# Substitutions in a minibinder against phenylalanine–tRNA ligase

A helical valine on the target lay where the binder's first two helices met, offering a greasy side chain for packing and a backbone for hydrogen bonding. The target was phenylalanine–tRNA ligase from Pentapetalae, possibly a single domain of it. All structures and binding effects here were predicted by computation, and none is an experimental finding.

Target sequence: MSDTFSKYPPCLKDTSFWINDSFTENNLCKIVRGVAGDLAEEVVLIDNFTTKKRMTSHCYRITYRSMERSLTDEEINDLQVD

Starting binder: SRRDWRRLARRIREAAREVFAGQPSANLAVIRILLAIALVLVRTSRFSRRKKARFYREMARFVEEAREYGGDPEEARRLAAELRRRARELLAQ

Predicted structure:
Amino acid sequence: MSDTFSKYPPCLKDTSFWINDSFTENNLCKIVRGVAGDLAEEVVLIDNFTTKKRMTSHCYRITYRSMERSLTDEEINDLQVD
Amino acid sequence: SRRDWRRLARRIREAAREVFAGQPSANLAVIRILLAIALVLVRTSRFSRRKKARFYREMARFVEEAREYGGDPEEARRLAAELRRRARELLAQ
């Protein structure tokens, strides 16, 4: 019997970045689905703001969940920490 | 297999092309998200250290190529250098 829900807990990662005029949420979601497949369960915009210099930042929460095992925070860490 | 590192690299390049189609100005923020996801996929994979290192080098080349569509060349250099550093660390284990 197929089980579409993982028995393992999710691992959440918040990622913030500055966007430009060519950025769209739809294109980000296409990237996430096309690359991560089932590993990235959800991508949600959780914050945005625009500075006085008209620079806009978005923050996305990515929910990673494996169907095969628990993930660790160290495995989820990304380049943005630098 | 769907875990082949070359197929993963191709998926990332194809996803980037879809984002930037008709929009010649590359956004390194989008590239950083692609890299964050790719890094998670590679770190959680069963690829050997050598294959992971090759993947990191492919992503460094990808970042260098993407800067030609716009974006900050200095940031692209830093990202590519970091990816190559991680490749060297894997091979040193």

The binder's second helix ran from target Phe17 past Val35 to Tyr64 and Glu75, flanked by its first and fourth helices. Each variant carried substitutions in the best binder so far, called the reference.

## Variant 1

On this prediction, p.Asn27Leu with p.Leu34Val weakened binding. Binder Asn27, in a loop, had grazed target Trp18, while Leu34 on the second helix rested against target Ile31. Valine may have been too short, but the variant could not be placed reliably.

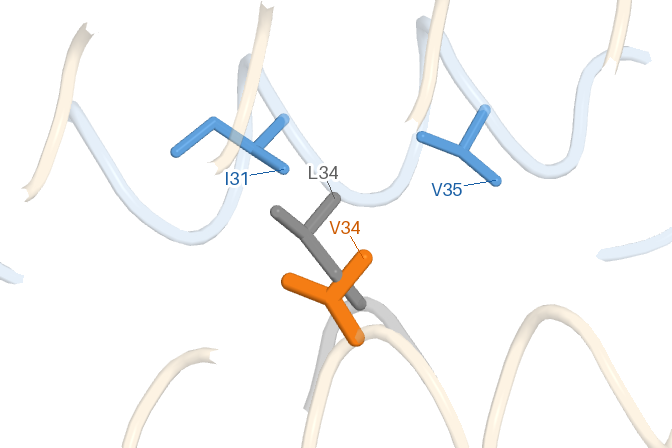
The p.Leu34Val site, with the old side chain gray, the new one orange, and target Ile31 and Val35 blue. Here and below, any dashes link polar atoms that lie close in one sampled model; some don't hold up in repeat predictions, and the text doesn't count them.

## Variant 2

In the model, p.Ala15Asp with p.Leu83Met seemed to hurt binding. Binder Ala15 had lain near target Ile31 and Val35, and binder Leu83 against target Leu79. A charge beside hydrophobic residues was plausibly costly, although no dependable structure emerged to show it.

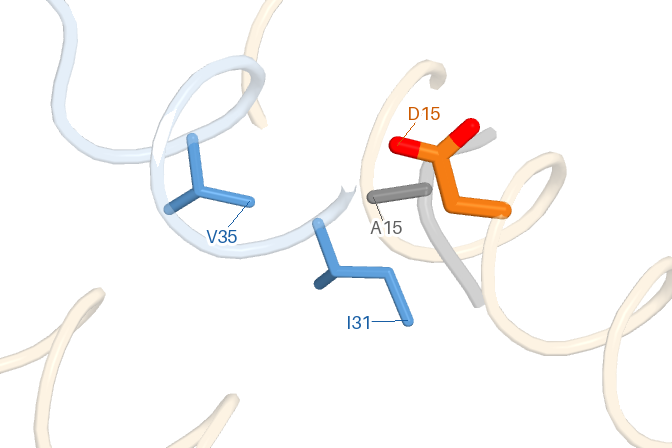
The p.Ala15Asp site beside target Ile31 and Val35.

## Variant 3

Combining p.Arg7Glu, p.Ala29Gly, p.Val30Gln and p.Ala36Asn gave a predicted affinity gain. On the second helix, Gln30 leaned on target Phe23, which valine had only brushed, and hydrogen-bonded to target Asn27. Binder Asn36 kept alanine's packing against target Asp78 and added hydrogen bonds to it and to the target's Leu79 backbone. Binder Gly29 largely released target Phe17, and position 7 stayed out of contact. The new polar partnerships probably helped, and all four substitutions were carried forward.

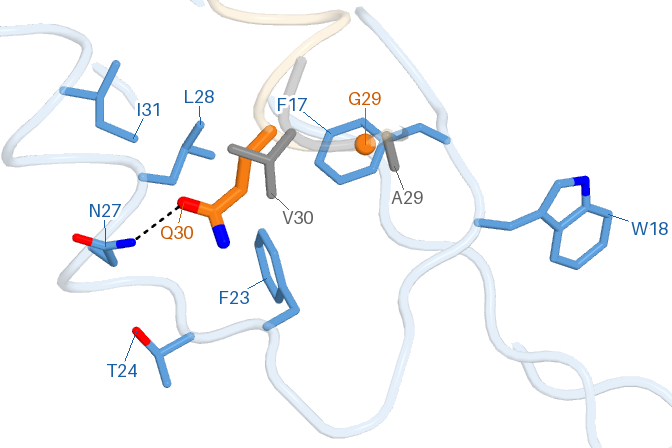
The p.Val30Gln and p.Ala29Gly sites with target Phe17, Phe23 and Asn27.

## Variant 4

With p.Ser25Gly, p.Ile37Val, p.Leu41Met and p.Thr44Ile, the interface was predicted to bind better. Binder Val37 and Met41 kept their predecessors' contacts around target Val35 and Ala36. Binder Ile44 retained target Glu75 and reached target Leu39, perhaps extending the hydrophobic seam. Although loop position 25 lost its backbone hydrogen bond to target Ser22, this variant became the reference.

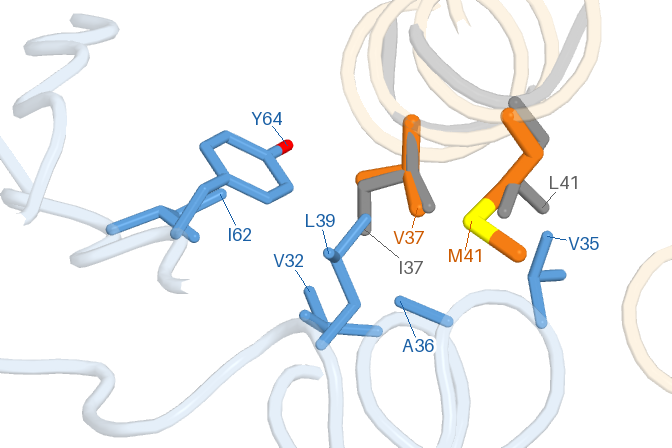
The p.Ile37Val and p.Leu41Met sites with target Val32, Val35, Ala36 and Leu39.

## Variant 5

With p.Ala38Leu, p.Val40Tyr, p.Met41Gln and p.Arg86Ala, the binder's predicted hold was far weaker. Binder Val40 had nestled against target Tyr64 and Ile76, Met41 had covered a hydrophobic patch that Ala38 bordered, and Arg86 had paired with target Asp78. Crowding, added polarity or the missing charge could each have contributed; the binding geometry was uncertain.

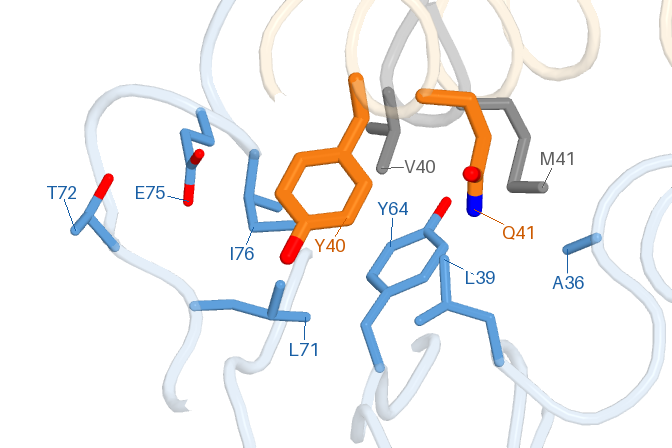
The p.Val40Tyr and p.Met41Gln sites, laid onto the earlier design's pose, near target Leu39, Tyr64 and Ile76.

## Variant 6

Judged against the reference, p.Glu18Arg, p.Val40Arg, p.Ile44Thr and p.Arg86Ala gave a far looser modelled hold. They removed side chains that had formed salt bridges with target Lys30 and Asp78, and put polar ones where the binder had met target Leu39, Tyr64 and Ile76. Without a trustworthy structure, the cause remained open.

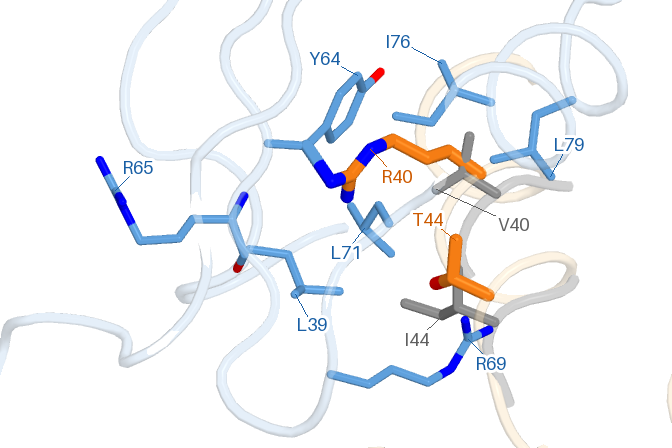
The p.Val40Arg and p.Ile44Thr sites with target Leu39, Tyr64 and Ile76.

## Variant 7

On this prediction, p.Arg3Pro, p.Arg11Ile, p.Ala26Gly and p.Leu34Met made binding weaker. Arg11, on the binder's first helix, had donated hydrogen bonds to the backbone of target Gly34 and Val35, which an isoleucine side chain cannot do. Contacts at the other substituted positions were unchanged, making that loss a plausible contributor.

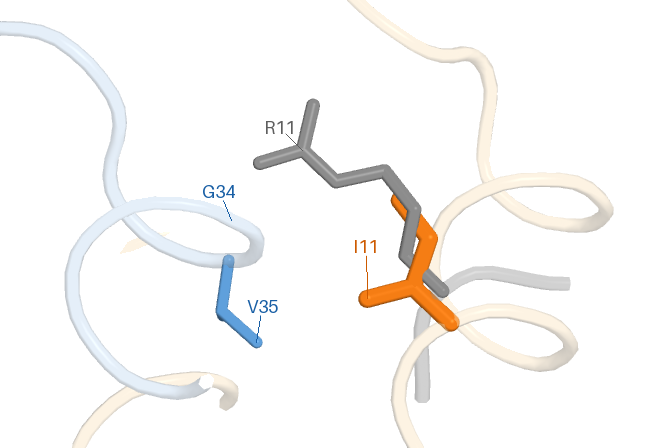
The p.Arg11Ile site by target Gly34 and Val35, with the old binder laid onto the new pose.

## Variant 8

In the model, p.Ala76Leu seemed to help binding. This fourth-helix position made no lasting target contact before or after. Elsewhere, binder Gln30 regained target Phe23, and binder Asn36 recovered hydrogen bonds to target Asp78 and Leu79. Leucine may have steadied the binder's fold, and it was retained.

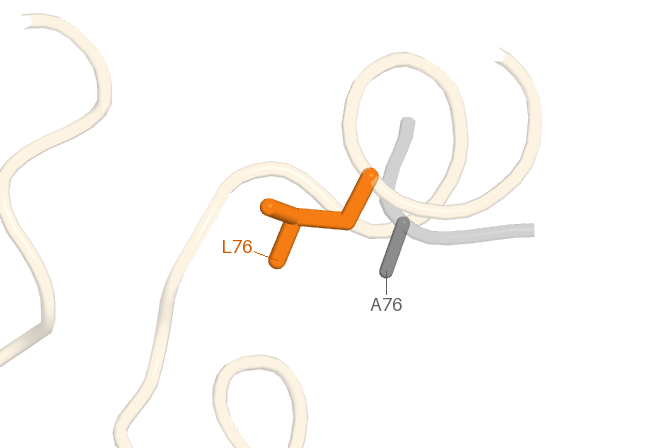
The p.Ala76Leu site, with no target residue close enough to draw.

## Variant 9

The p.Phe20Arg variant gave about the same predicted affinity. Neither side chain engaged the target from this first-helix position. Binder Arg11 lost its hydrogen bonds while binder Arg32 gained one to the backbone of target Asp82, possibly in compensation. The reference stood.

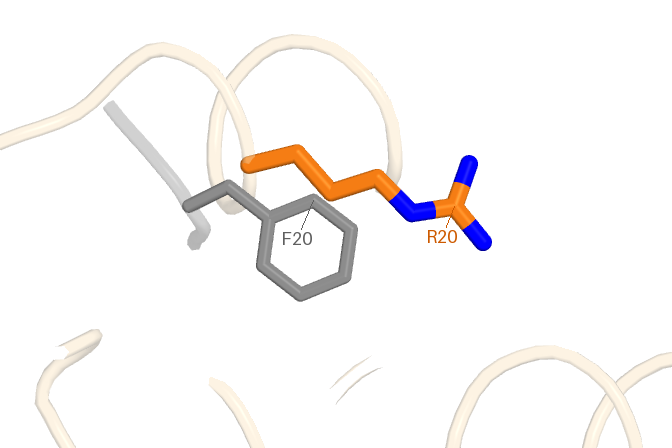
The p.Phe20Arg site, with no target residue within drawing range.

## Variant 10

With p.Glu18Gln, p.Asn27Trp, p.Ile33Phe and p.Asn36His, the interface was predicted to bind far worse. Binder Phe33 reached additional target residues, Val32 and Ile62, but binder His36 exchanged target Asp78 and Leu79 for Lys13 and Tyr64. Binder positions 18 and 27 lost hydrogen bonds to target Asn27 and Trp18, respectively. Broader packing apparently did not make up for the rearranged polar contacts.

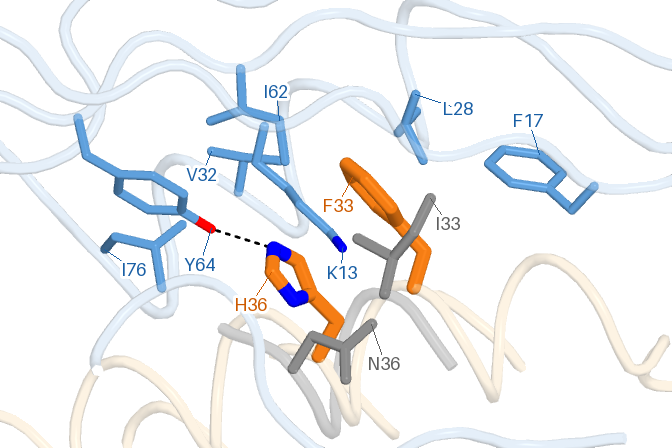
The p.Ile33Phe and p.Asn36His sites with target Lys13, Phe17, Ile62 and Tyr64.

## Variant 11

With p.Arg11Tyr, p.Ile33Ser, p.Arg43Ala and p.Glu82Phe, the binder's computed hold was much weaker. Both arginines' hydrogen bonds to the target backbone disappeared. Small, polar Ser33 kept target Phe17 but lost Thr15 and Leu28, and binder Phe82 lost target Leu79. The whole binder also shifted, further obscuring individual effects.

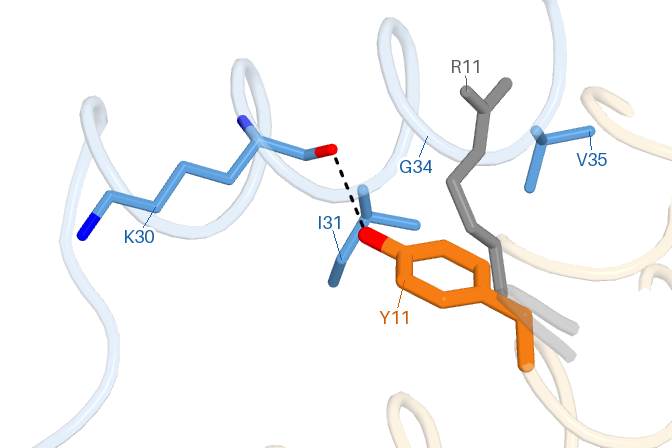
The p.Arg11Tyr site by target Gly34 and Val35, with the old binder laid onto the new pose.

## Variant 12

Relative to the reference, p.Leu34Gly with p.Glu82Asp gave a much looser predicted hold. Glycine nearly abandoned target Ile31 and may have destabilized the second helix. On the fourth, the shorter aspartate only skimmed target Leu79 and Val81, where glutamate had packed.

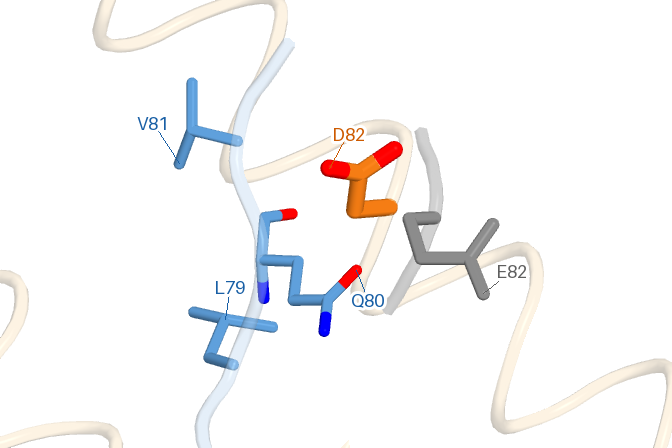
The p.Glu82Asp site with target Leu79, Gln80 and Val81.

## Variant 13

On this prediction, p.Trp5Tyr with p.Arg67Ala strengthened binding. These positions, on the first and third helices, had no persistent target partners before or after, so the contacts did not explain the gain. Both substitutions entered the reference.

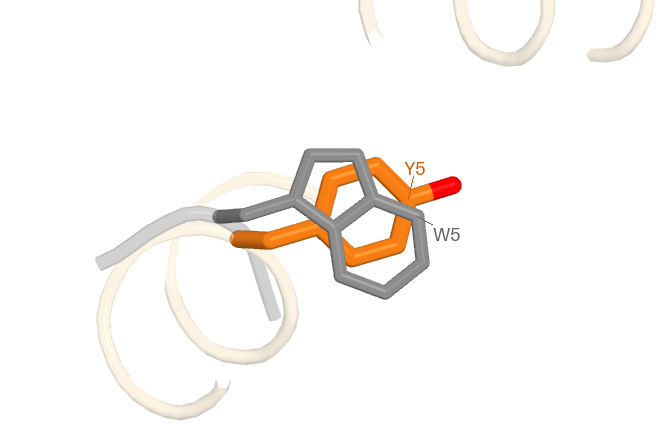
The p.Trp5Tyr site, with no target residue near enough to show.

## Variant 14

In the model, p.Gln23Thr, p.Ile33Tyr, p.Asn36His and p.Val37Thr seemed to hurt binding greatly. Binder Thr23 gained a hydrogen bond to target Ser22, as did Tyr33 to the backbone of target Thr15 and Tyr60. However, binder His36 again left target Asp78, while Thr37 lost target Ala36 and brought a hydroxyl into a hydrophobic patch. Those costs may have outweighed the new bonds.

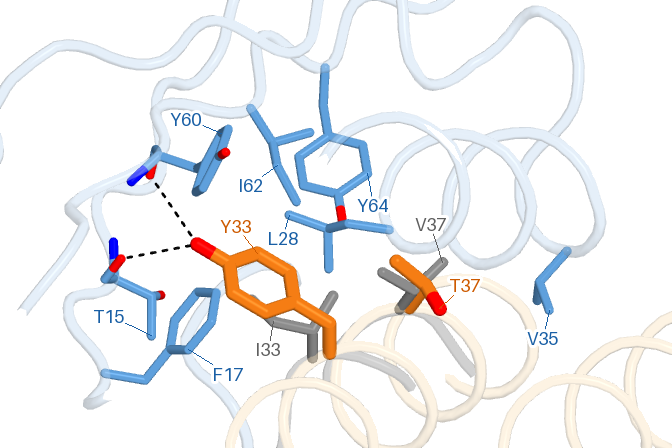
The p.Ile33Tyr and p.Val37Thr sites with target Thr15, Phe17, Val35 and Tyr60.

## Variant 15

The p.Val37Ile variant gave a large predicted affinity loss. Isoleucine met the same target residues as valine: Val32, Val35 and Ala36. Yet binder Glu18 and Gln30 lost hydrogen bonds to target Asn27, and binder Asn36 lost its bond to target Asp78. The extra carbon may have kept the helix from seating closely.

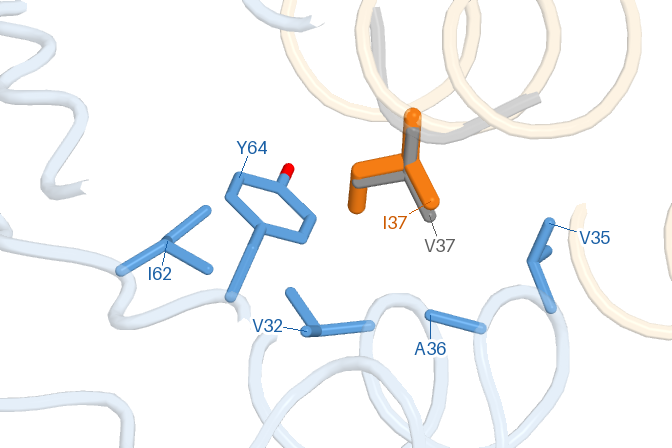
The p.Val37Ile site with target Val32, Val35 and Ala36.

## Variant 16

With p.Glu18Arg, p.Val19Ile, p.Ile31Leu and p.Ile44Val, the interface was expected to bind far worse. Binder Arg18 lost glutamate's bonds to target Asn27 and Lys30, and probably repelled the lysine. Binder Val44 released target Leu39, although its backbone bonded to target Arg69. Contacts at binder positions 19 and 31 were unchanged.

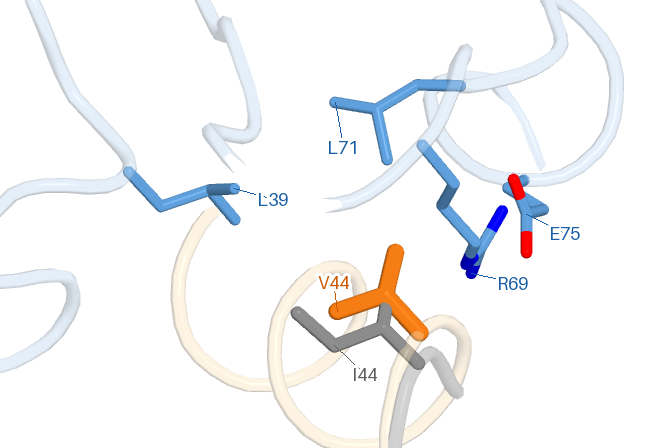
The p.Ile44Val site with target Leu39, Arg69 and Glu75.

## Variant 17

With p.Leu8Met, p.Arg11Ala, p.Ile12Met and p.Ile44Val, the binder's predicted hold was far weaker. Binder Ala11 lost the hydrogen bonds to target Gly34 and Val35, and binder Met12, like position 8, now merely grazed that valine. Binder Val44 scarcely reached target Leu39 and Glu75. Thinner contact from both helices probably contributed.

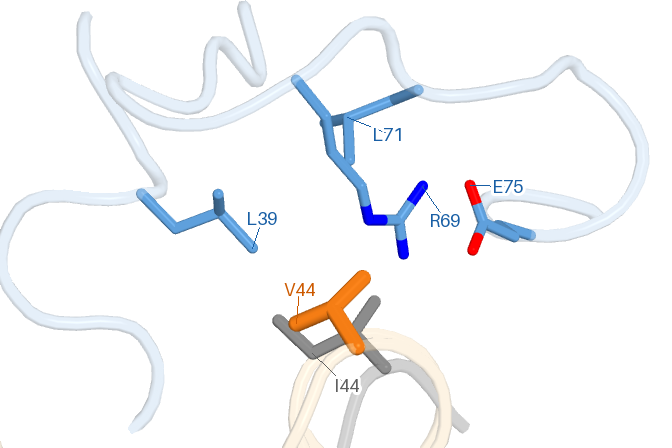
The p.Ile44Val site among target Leu39, Arg69, Leu71 and Glu75.

## What the target asked of a binder

Variant 13 was the best design, with far better predicted binding than the start. It accumulated the substitutions of variants 3, 4, 8 and 13.

Final binder: SRRDYRELARRIREAAREVFAGQPGANLGQIRILLNVALVMVRISRFSRRKKARFYREMARFVEEAAEYGGDPEELRRLAAELRRRARELLAQ

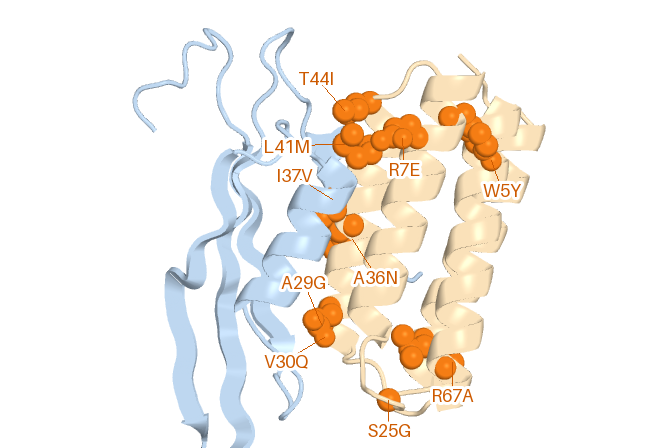
The final complex, with the target pale blue, the binder pale orange and side chains that differ from the start as orange spheres.

The predictions favored aliphatic and other nonaromatic hydrophobic side chains along the binder's second helix: Ile33 against target Phe17 and Leu28, Leu34 against target Ile31, Val37 and Met41 around target Val35, Val40 against target Tyr64, and Ile44 against target Leu39. Single substitutions supported valine over isoleucine at binder position 37 and, away from the interface, leucine over alanine at 76.

Around that core, they favored polar side chains with matching partners: binder Glu18 with target Lys30, Gln30 with target Asn27, Asn36 with target Asp78, and Arg11 and Arg43 with the target backbone. These preferences were inferred from grouped substitutions, and variant 9 lost the Arg11 bonds without evident cost.

The predictions disfavored variants with aromatics or serine at binder position 33, histidine at 36, large residues at 40, shortened ones at 34 or 44, aspartate at 15, or arginine at 18. Additional contacts alone did not ensure stronger predicted binding.